Engineer: The target is the bacterial DNA repair protein RecO.

Target sequence: MSAKGRFLILRRFRAGDCDLMVKAYSPYGLVKLFVSEGLLPERGFLGYMEPFNLLYAVYNQSGDVLFLKDIIEVDFFSYLCFRDYSAYLWMNSLVSFVERWFVQYDPELFNMLINYLRLNPKNRAVLLIKFKLESLKRLGLYKEDIFDKKLIKIAKIIAEEDKLIKLERLKINIKDILELDTAIDSHLSNSL

Starting minibinder: MKLTPEEAAFKFDVYYKSGDKDKEKKLAKEMVKDLSENDTAVFALFVSNLYPDVGKELSKILVN

Co-folded model of the target and the binder:
């Protein structure tokens, strides 16, 4: 039975000589989308199956694999990092985090991920922590006591600030950012 | 020639994905030697997000 859905492409893989498999975040959660002959130019999908693109597509489902039939619309978010390695790193950091920790669909996370992909902030280290802290809240896992006493105040400043301009201006020691990041990763590993 | 920590993280990702371990090792040694302590920490943050096991080793060096 065919259906229509939105797929935010996280990664793509070659699946044989001319086929593609993509991992996407979707209303079905984290899924694999098989793209028959997706590497062939004549198939017409070659630029569409890039990481960070948001597809609106027709698909069939067979178990835990979805089979792409046709593309209705594409938001080419992959163009945001064209010839921009800093933007690529930013976008890849976000999708890698979601791929690792979010199996189930969360519509607020989905929207937040799309909004963050488009930011390309200058204060990437702080904004990455902000994204991860908001993600912990979405998972019901946010706790201040996962951080050392020195870090709790820093974590609260980031977690409670919602204005992009203010987040961009925060000056936080990068070693403290690394400790926050490590604590978040450990907490997720122990909780999931 | 000085690389920003972001440029270095991007190059690391390219070498890691291509399997070029010689260039990967050379880059990591240059970054530890040539970057400031602060810039090395930024490099480690982004590598950790891509490849957590590699990033954990870098973070140990910087935190300790």
């Amino acid at each position: 039975m065919s259906a229509k859905g939105r797929f935010l492409i996280l990664r793509r893989f070659r699946a044989g000589d001319c086929d593609l498999m993509v991992k996407a975040y979707s209303p079905y959660g984290l899924v694999k989308l098989f793209v028959s002959e997706g590497l062939l130019p004549e198939r017409g999908f070659l630029g569409y199956m890039e990481p960070f693109n948001l597809l609106y597509a027709v698909y069939n489902q067979s178990g835990d694999v979805l089979f792409l039939k046709d593309i209705i619309e594409v938001d080419f978010f992959s163009y945001l990092c064209f010839r921009d390695y800093s933007a690529y790193l930013w976008m890849n950091s976000l999708v890698s985090f979601v791929e690792r920790w979010f199996v189930q669909y969360d519509p607020e996370l989905f929207n937040m991920l799309i909004n963050y992909l488009r930011l390309n902030p200058k204060n990437r280290a702080v904004l990455l922590i902000k994204f991860k802290l908001e993600s912990l809240k979405r998972l019901g896992l946010y706790k201040e006591d996962i951080f050392d006493k020195k870090l709790i105040k820093i974590a609260k400043i980031i977690a409670e600030e919602d204005k992009l301009i203010k987040l961009e201006r925060l000056k936080i020691n990068i070693k403290d950012i690394l400790e926050l990041d490590t604590a978040i990763d450990s907490h997720l590993s122990n909780s999931l | 020639m000085k690389l920003t920590p972001e440029e270095a993280a991007f190059k690391f990702d390219v070498y890691y994905k291509s399997g070029d371990k010689d260039k990967e090792k050379k880059l990591a040694k240059e970054m530890v030697k040539d970057l400031s302590e602060n810039d090395t920490a930024v490099f480690a943050l982004f590598v950790s997000n891509l490849y957590p096991d590699v990033g954990k080793e870098l973070s140990k060096i910087l935190v300790n």

Analyst: Every verdict on binding, like every structure, comes from a computed model of the interface rather than a measurement.

Engineer: The first step changes the binder's Glu7 to Met in helix 1, with Ala44 to Met and Asn49 to Val in helix 3. What happens?

Analyst: Predicted binding is weaker. Neither design has a reliable placement on RecO, so contacts cannot explain it. The starting design remains our template, the best so far.

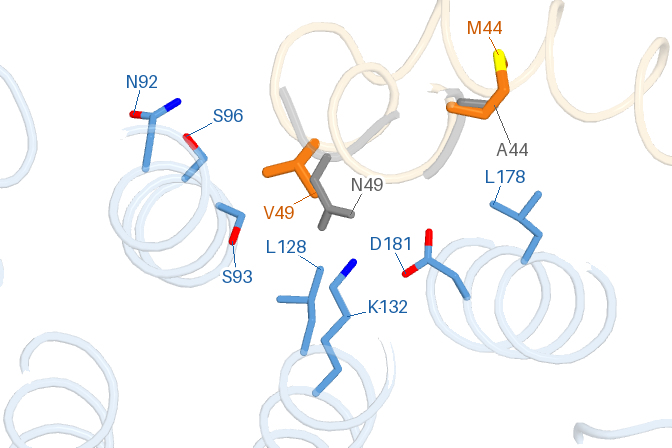
Asn49 to Val and Ala44 to Met near RecO's Asn92 and Leu178, with old side chains gray, new ones orange and target residues blue. Throughout, dashed lines are the polar contacts of just the one model drawn; the text counts only contacts that most of the models share.

Engineer: What about Glu37 to Asp and Asn49 to Gly in helix 3, plus Pro52 to Arg in helix 4?

Analyst: The predicted effect is positive, and all three enter the template. The binder now has a defined position. Arg52 forms a salt bridge with RecO's Asp185 and a hydrogen bond to its Ser189, despite lying against its like-charged Arg100. The Gly49 backbone hydrogen-bonds to target Asn92, while Asp37 grazes target Ile174. Glycine may allow a closer approach, but no swap is isolated.

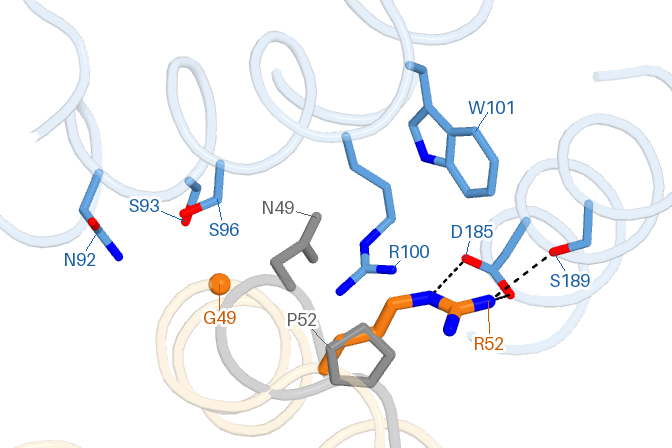
Asn49 to Gly and Pro52 to Arg, with RecO's Asn92, Arg100, Asp185 and Ser189.

Engineer: And Ser59 to Ile with Val63 to Leu, both in helix 4?

Analyst: Predicted binding is stronger, so both stay. Each position keeps touching RecO's Leu178, and Leu63 reaches its Glu179 as well as Lys175. Binder Lys56 gains contact with target Asp185, while Ala44 leaves Leu178. The larger hydrophobic side chains plausibly cover that leucine better.

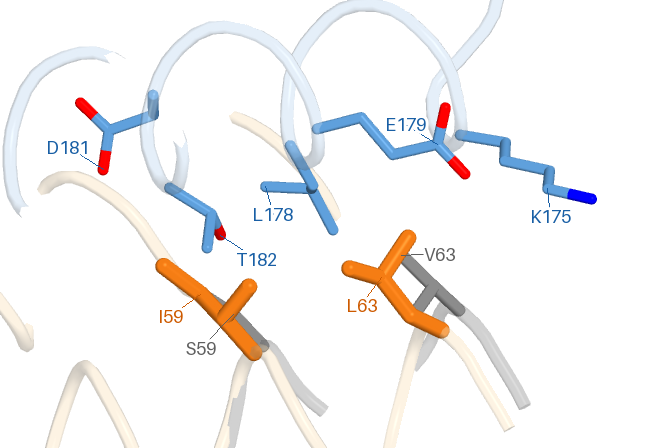
Ser59 to Ile and Val63 to Leu beside RecO's Lys175, Leu178 and Glu179.

Engineer: How does Phe46 to Arg in helix 3 fare with Leu63 to Tyr?

Analyst: The predicted effect is strongly negative, and the template stands. Phe46 rested against RecO's Leu89 and Arg124, but the variant cannot be placed reliably. Arginine may be ill suited beside a leucine and another positive charge, though Tyr63 could also be responsible.

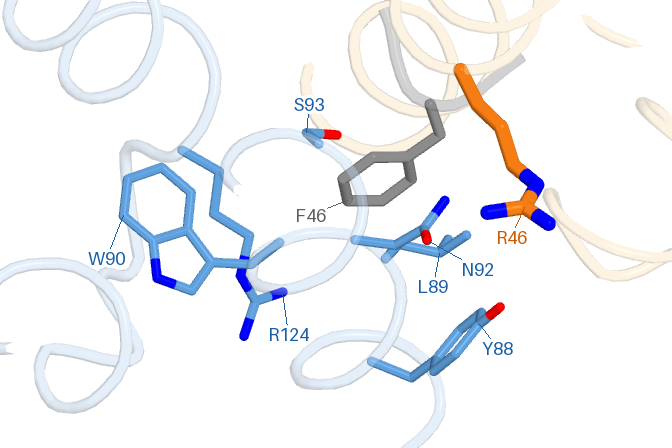
Phe46 to Arg among RecO's Leu89, Asn92 and Arg124.

Engineer: Next, Ala41 to Lys in helix 3, Ile59 to Val and Leu63 to Met?

Analyst: Predicted binding is far weaker, with no dependable docking. Ala41 sat against RecO's Ile174, where a long, charged lysine may not fit. The other swaps both alter side chains covering target Leu178, so the blame cannot be divided.

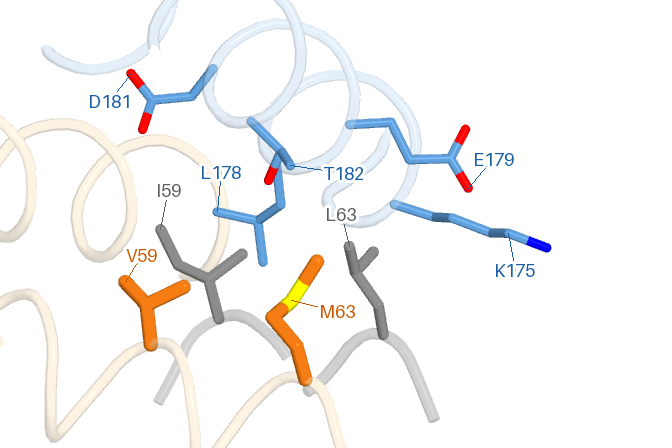
Ile59 to Val and Leu63 to Met, overlaid on the template's pose near RecO's Lys175 and Leu178.

Engineer: What about reverting Asp37 to Glu and Arg52 to Pro, alongside Ile59 to Val?

Analyst: That has a large negative predicted effect. Glu37 and Val59 still meet RecO's Ile174 and Leu178, respectively. Pro52, however, only brushes its Ser96 and Arg100, losing the salt bridge and hydrogen bond, and binder Lys56 leaves target Asp185. Those losses are a plausible cause.

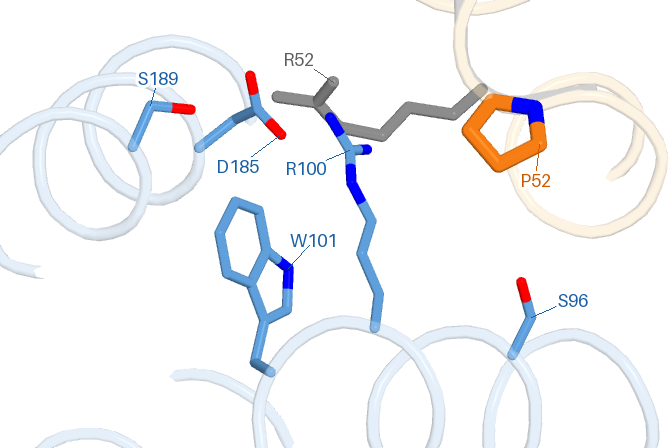
Arg52 to Pro near RecO's Ser96, Arg100, Asp185 and Ser189.

Engineer: And Val42 to Gln in helix 3, Arg52 to Ile and Leu63 to Val?

Analyst: Predicted binding is much weaker, and the placement becomes uncertain. Val42 only skimmed RecO's Arg124 and Ala125. Isoleucine cannot reproduce Arg52's salt bridge, and Val63 offers target Leu178 less surface, so several losses may combine.

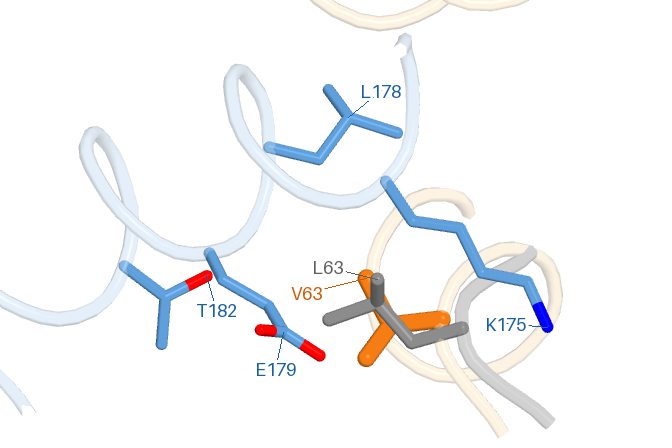
Leu63 to Val beside RecO's Lys175, Leu178 and Glu179.

Engineer: How about Ile59 to Leu with Leu63 to Tyr?

Analyst: The predicted effect is sharply negative, leaving no trustworthy pose. Both old side chains lay against RecO's Leu178. Since the replacements are still largely hydrophobic, shape probably matters here too.

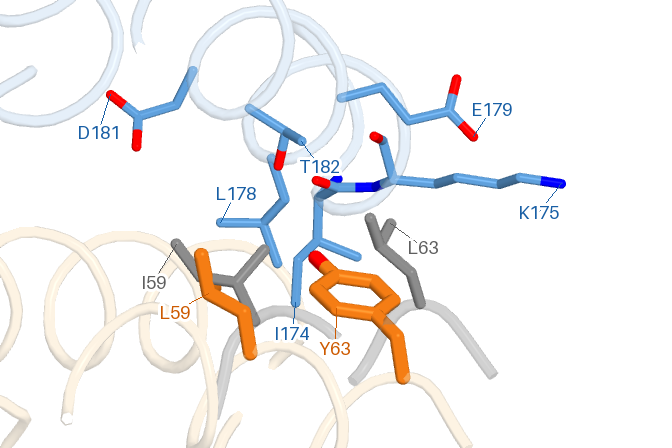
Ile59 to Leu and Leu63 to Tyr, overlaid on the template's pose near RecO's Lys175 and Leu178.

Engineer: The next step combines Glu6 to Asp and Val14 to Glu in helix 1 with Ser48 to Lys in helix 3. The result?

Analyst: Predicted binding is stronger, making this the template. Ser48 had no lasting contact, whereas Lys48 forms a salt bridge with RecO's Asp181 and a hydrogen bond to its Thr182. Position 6 gives up target Ser86, Leu89 and a salt bridge to Arg124, now just brushing Tyr88 and Asn92. Position 14 stays out of steady contact.

The binder also shifts. Its Pro5 settles against target Tyr85, Tyr88 and Leu89, while its Ala9, Phe10 and Leu45 lose contacts. The new charge pair or the new seating could explain the gain.

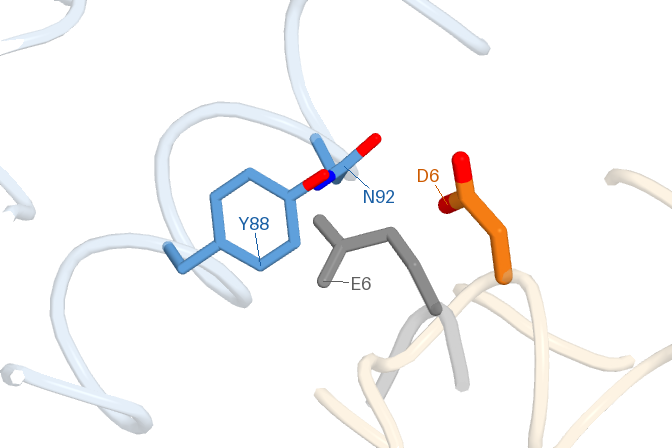
Glu6 to Asp near RecO's Tyr88 and Asn92, with the old binder overlaid on the new pose.

Engineer: What about Leu35 to Ala, in a loop, with Val42 to Gly?

Analyst: Predicted binding is far weaker, with no clear placement. Leu35 touched RecO's Tyr85, and Val42 nestled against its Leu89, Arg124 and Ala125. Both swaps remove hydrophobic surface, and glycine may also loosen helix 3.

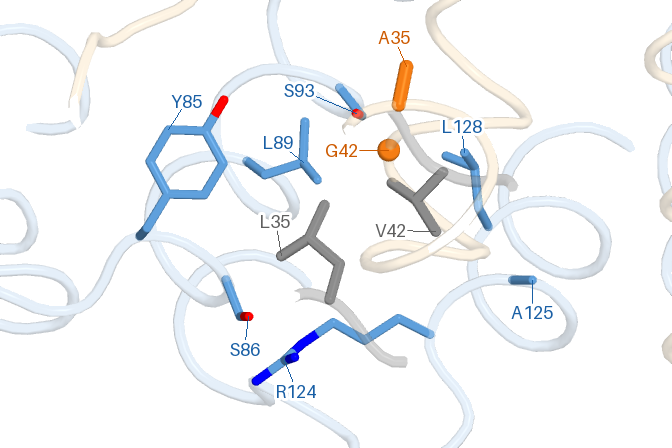
Leu35 to Ala and Val42 to Gly, overlaid on the template's pose near RecO's Tyr85, Leu89 and Arg124.

Engineer: And Val32 to Ala alone, in helix 2?

Analyst: The predicted effect is strongly negative. Neither residue steadily touches RecO, so direct contacts do not explain it. The binder shifts, suggesting that valine supports its own fold.

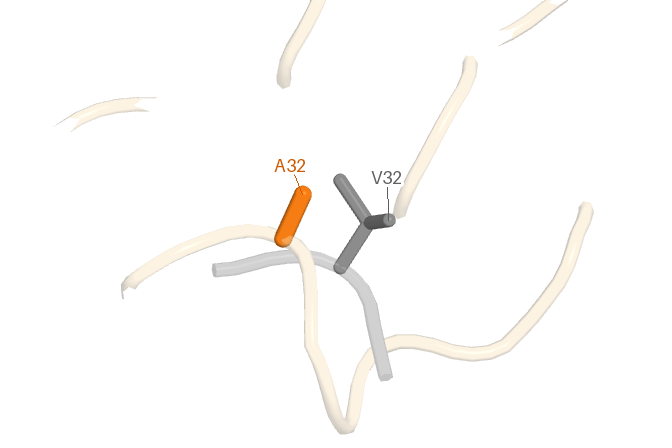
Val32 to Ala, with no target residue near enough to draw.

Engineer: What follows from Leu3 to Phe in the opening loop, Phe46 to Met and Arg52 to Lys?

Analyst: Weaker predicted binding. Position 3 grazes RecO's Tyr85 either way. Met46 keeps target Asn92 and Ser93 but loses Leu89 and Ser96, perhaps for lack of a broad ring. Lys52 loses the salt bridge to target Asp185, although binder Lys48 picks one up there.

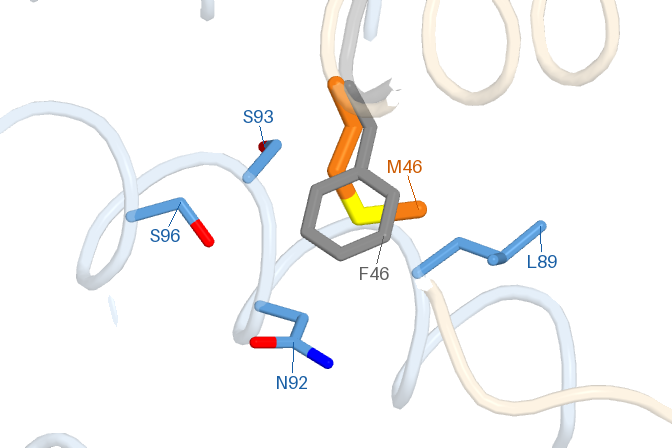
Phe46 to Met among RecO's Leu89, Asn92, Ser93 and Ser96.

Engineer: And Asn38 to Gln in helix 3, also with Arg52 to Lys?

Analyst: The predicted effect is negative. Asn38 hydrogen-bonded to RecO's Asn123 and the backbone of its Arg124 and Ala125. Glutamine, perhaps too long, keeps only the Asn123 bond. Lys52 loses target Asp185 and sits near the like-charged Arg100. As the binder shifts, its Pro5 loses its contacts, while Asp6 gains target Ser86, Leu89 and Arg124.

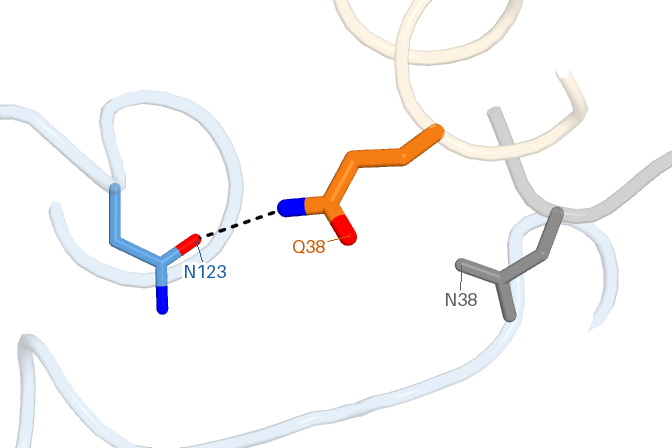
Asn38 to Gln beside RecO's Asn123, with the old binder overlaid on the new pose.

Engineer: What does Phe43 to Tyr do in helix 3?

Analyst: It makes predicted binding far weaker. Phe43 lay against RecO's Leu89, and the variant has no reliable position. Only a hydroxyl is added, so this spot probably lacks room or a hydrogen-bond partner for it.

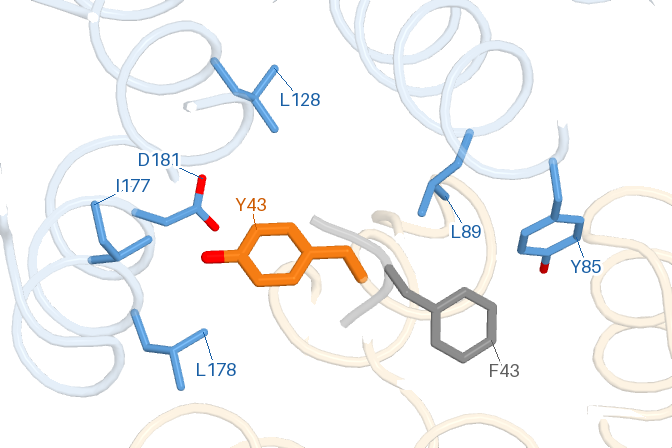
Phe43 to Tyr, overlaid on the template's pose with RecO's Tyr85, Leu89 and Leu128.

Engineer: And Thr4 to Ile, in the opening loop?

Analyst: The predicted effect is positive, and Ile4 joins the template. Threonine rested on RecO's Tyr88, whereas isoleucine only brushes its Tyr85 and Tyr88, and binder Leu35 loses contact with Tyr85. These contacts do not explain the gain.

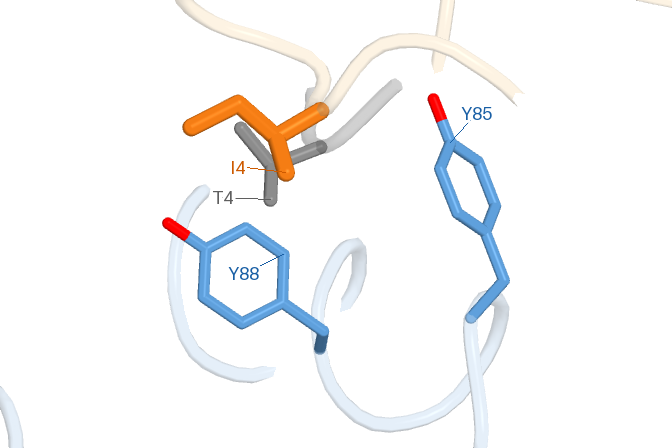
Thr4 to Ile beside RecO's Tyr85 and Tyr88.

Engineer: How does Val32 to Ala fare on this template?

Analyst: Predicted binding is again much weaker, so valine stays. Val32 still has no lasting target contact, yet the variant cannot be docked reliably, which fits a structural role.

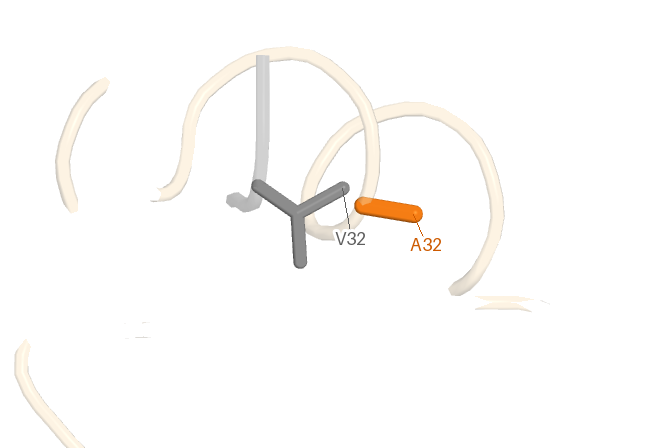
Val32 to Ala, overlaid on the template's pose, with no target residue near enough to draw.

Engineer: Which design is best overall?

Analyst: The template carrying Thr4 to Ile, with far stronger predicted binding than the start and a confidently modelled interface: MKLIPDEAAFKFDEYYKSGDKDKEKKLAKEMVKDLSDNDTAVFALFVKGLYRDVGKELIKILLN

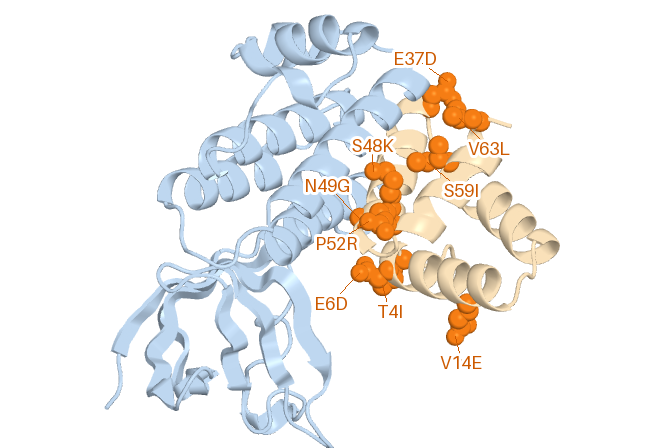
The final complex, with RecO pale blue, the binder pale orange and side chains that differ from the start as orange spheres.

Engineer: So what does RecO want from a binder?

Analyst: The predictions favor well-fitted hydrophobic side chains on two patches. Binder Pro5, Val42 and Phe43 gather around target Leu89, with Phe46 against nearby Asn92, Ser93 and Ser96. Binder Leu45, Ile59 and Leu63 cover target Leu178, with little Ala41 against Ile174.

Polar partners surround these patches. Binder Asn38 hydrogen-bonds to RecO's Asn123 and the adjoining backbone, Asp39 pairs with its Arg124, and Lys48 with its Asp181. The Gly49 backbone now bonds to target Arg100. Arg52 appears worth keeping, although it never changes alone and is not among the final contacts.

The predictions most clearly disfavor shrinking the binder's Val32 or adding a hydroxyl to Phe43. Combined swaps also argue, less directly, against lengthening Asn38, replacing Val42 or Phe46, or reshaping Ile59 and Leu63.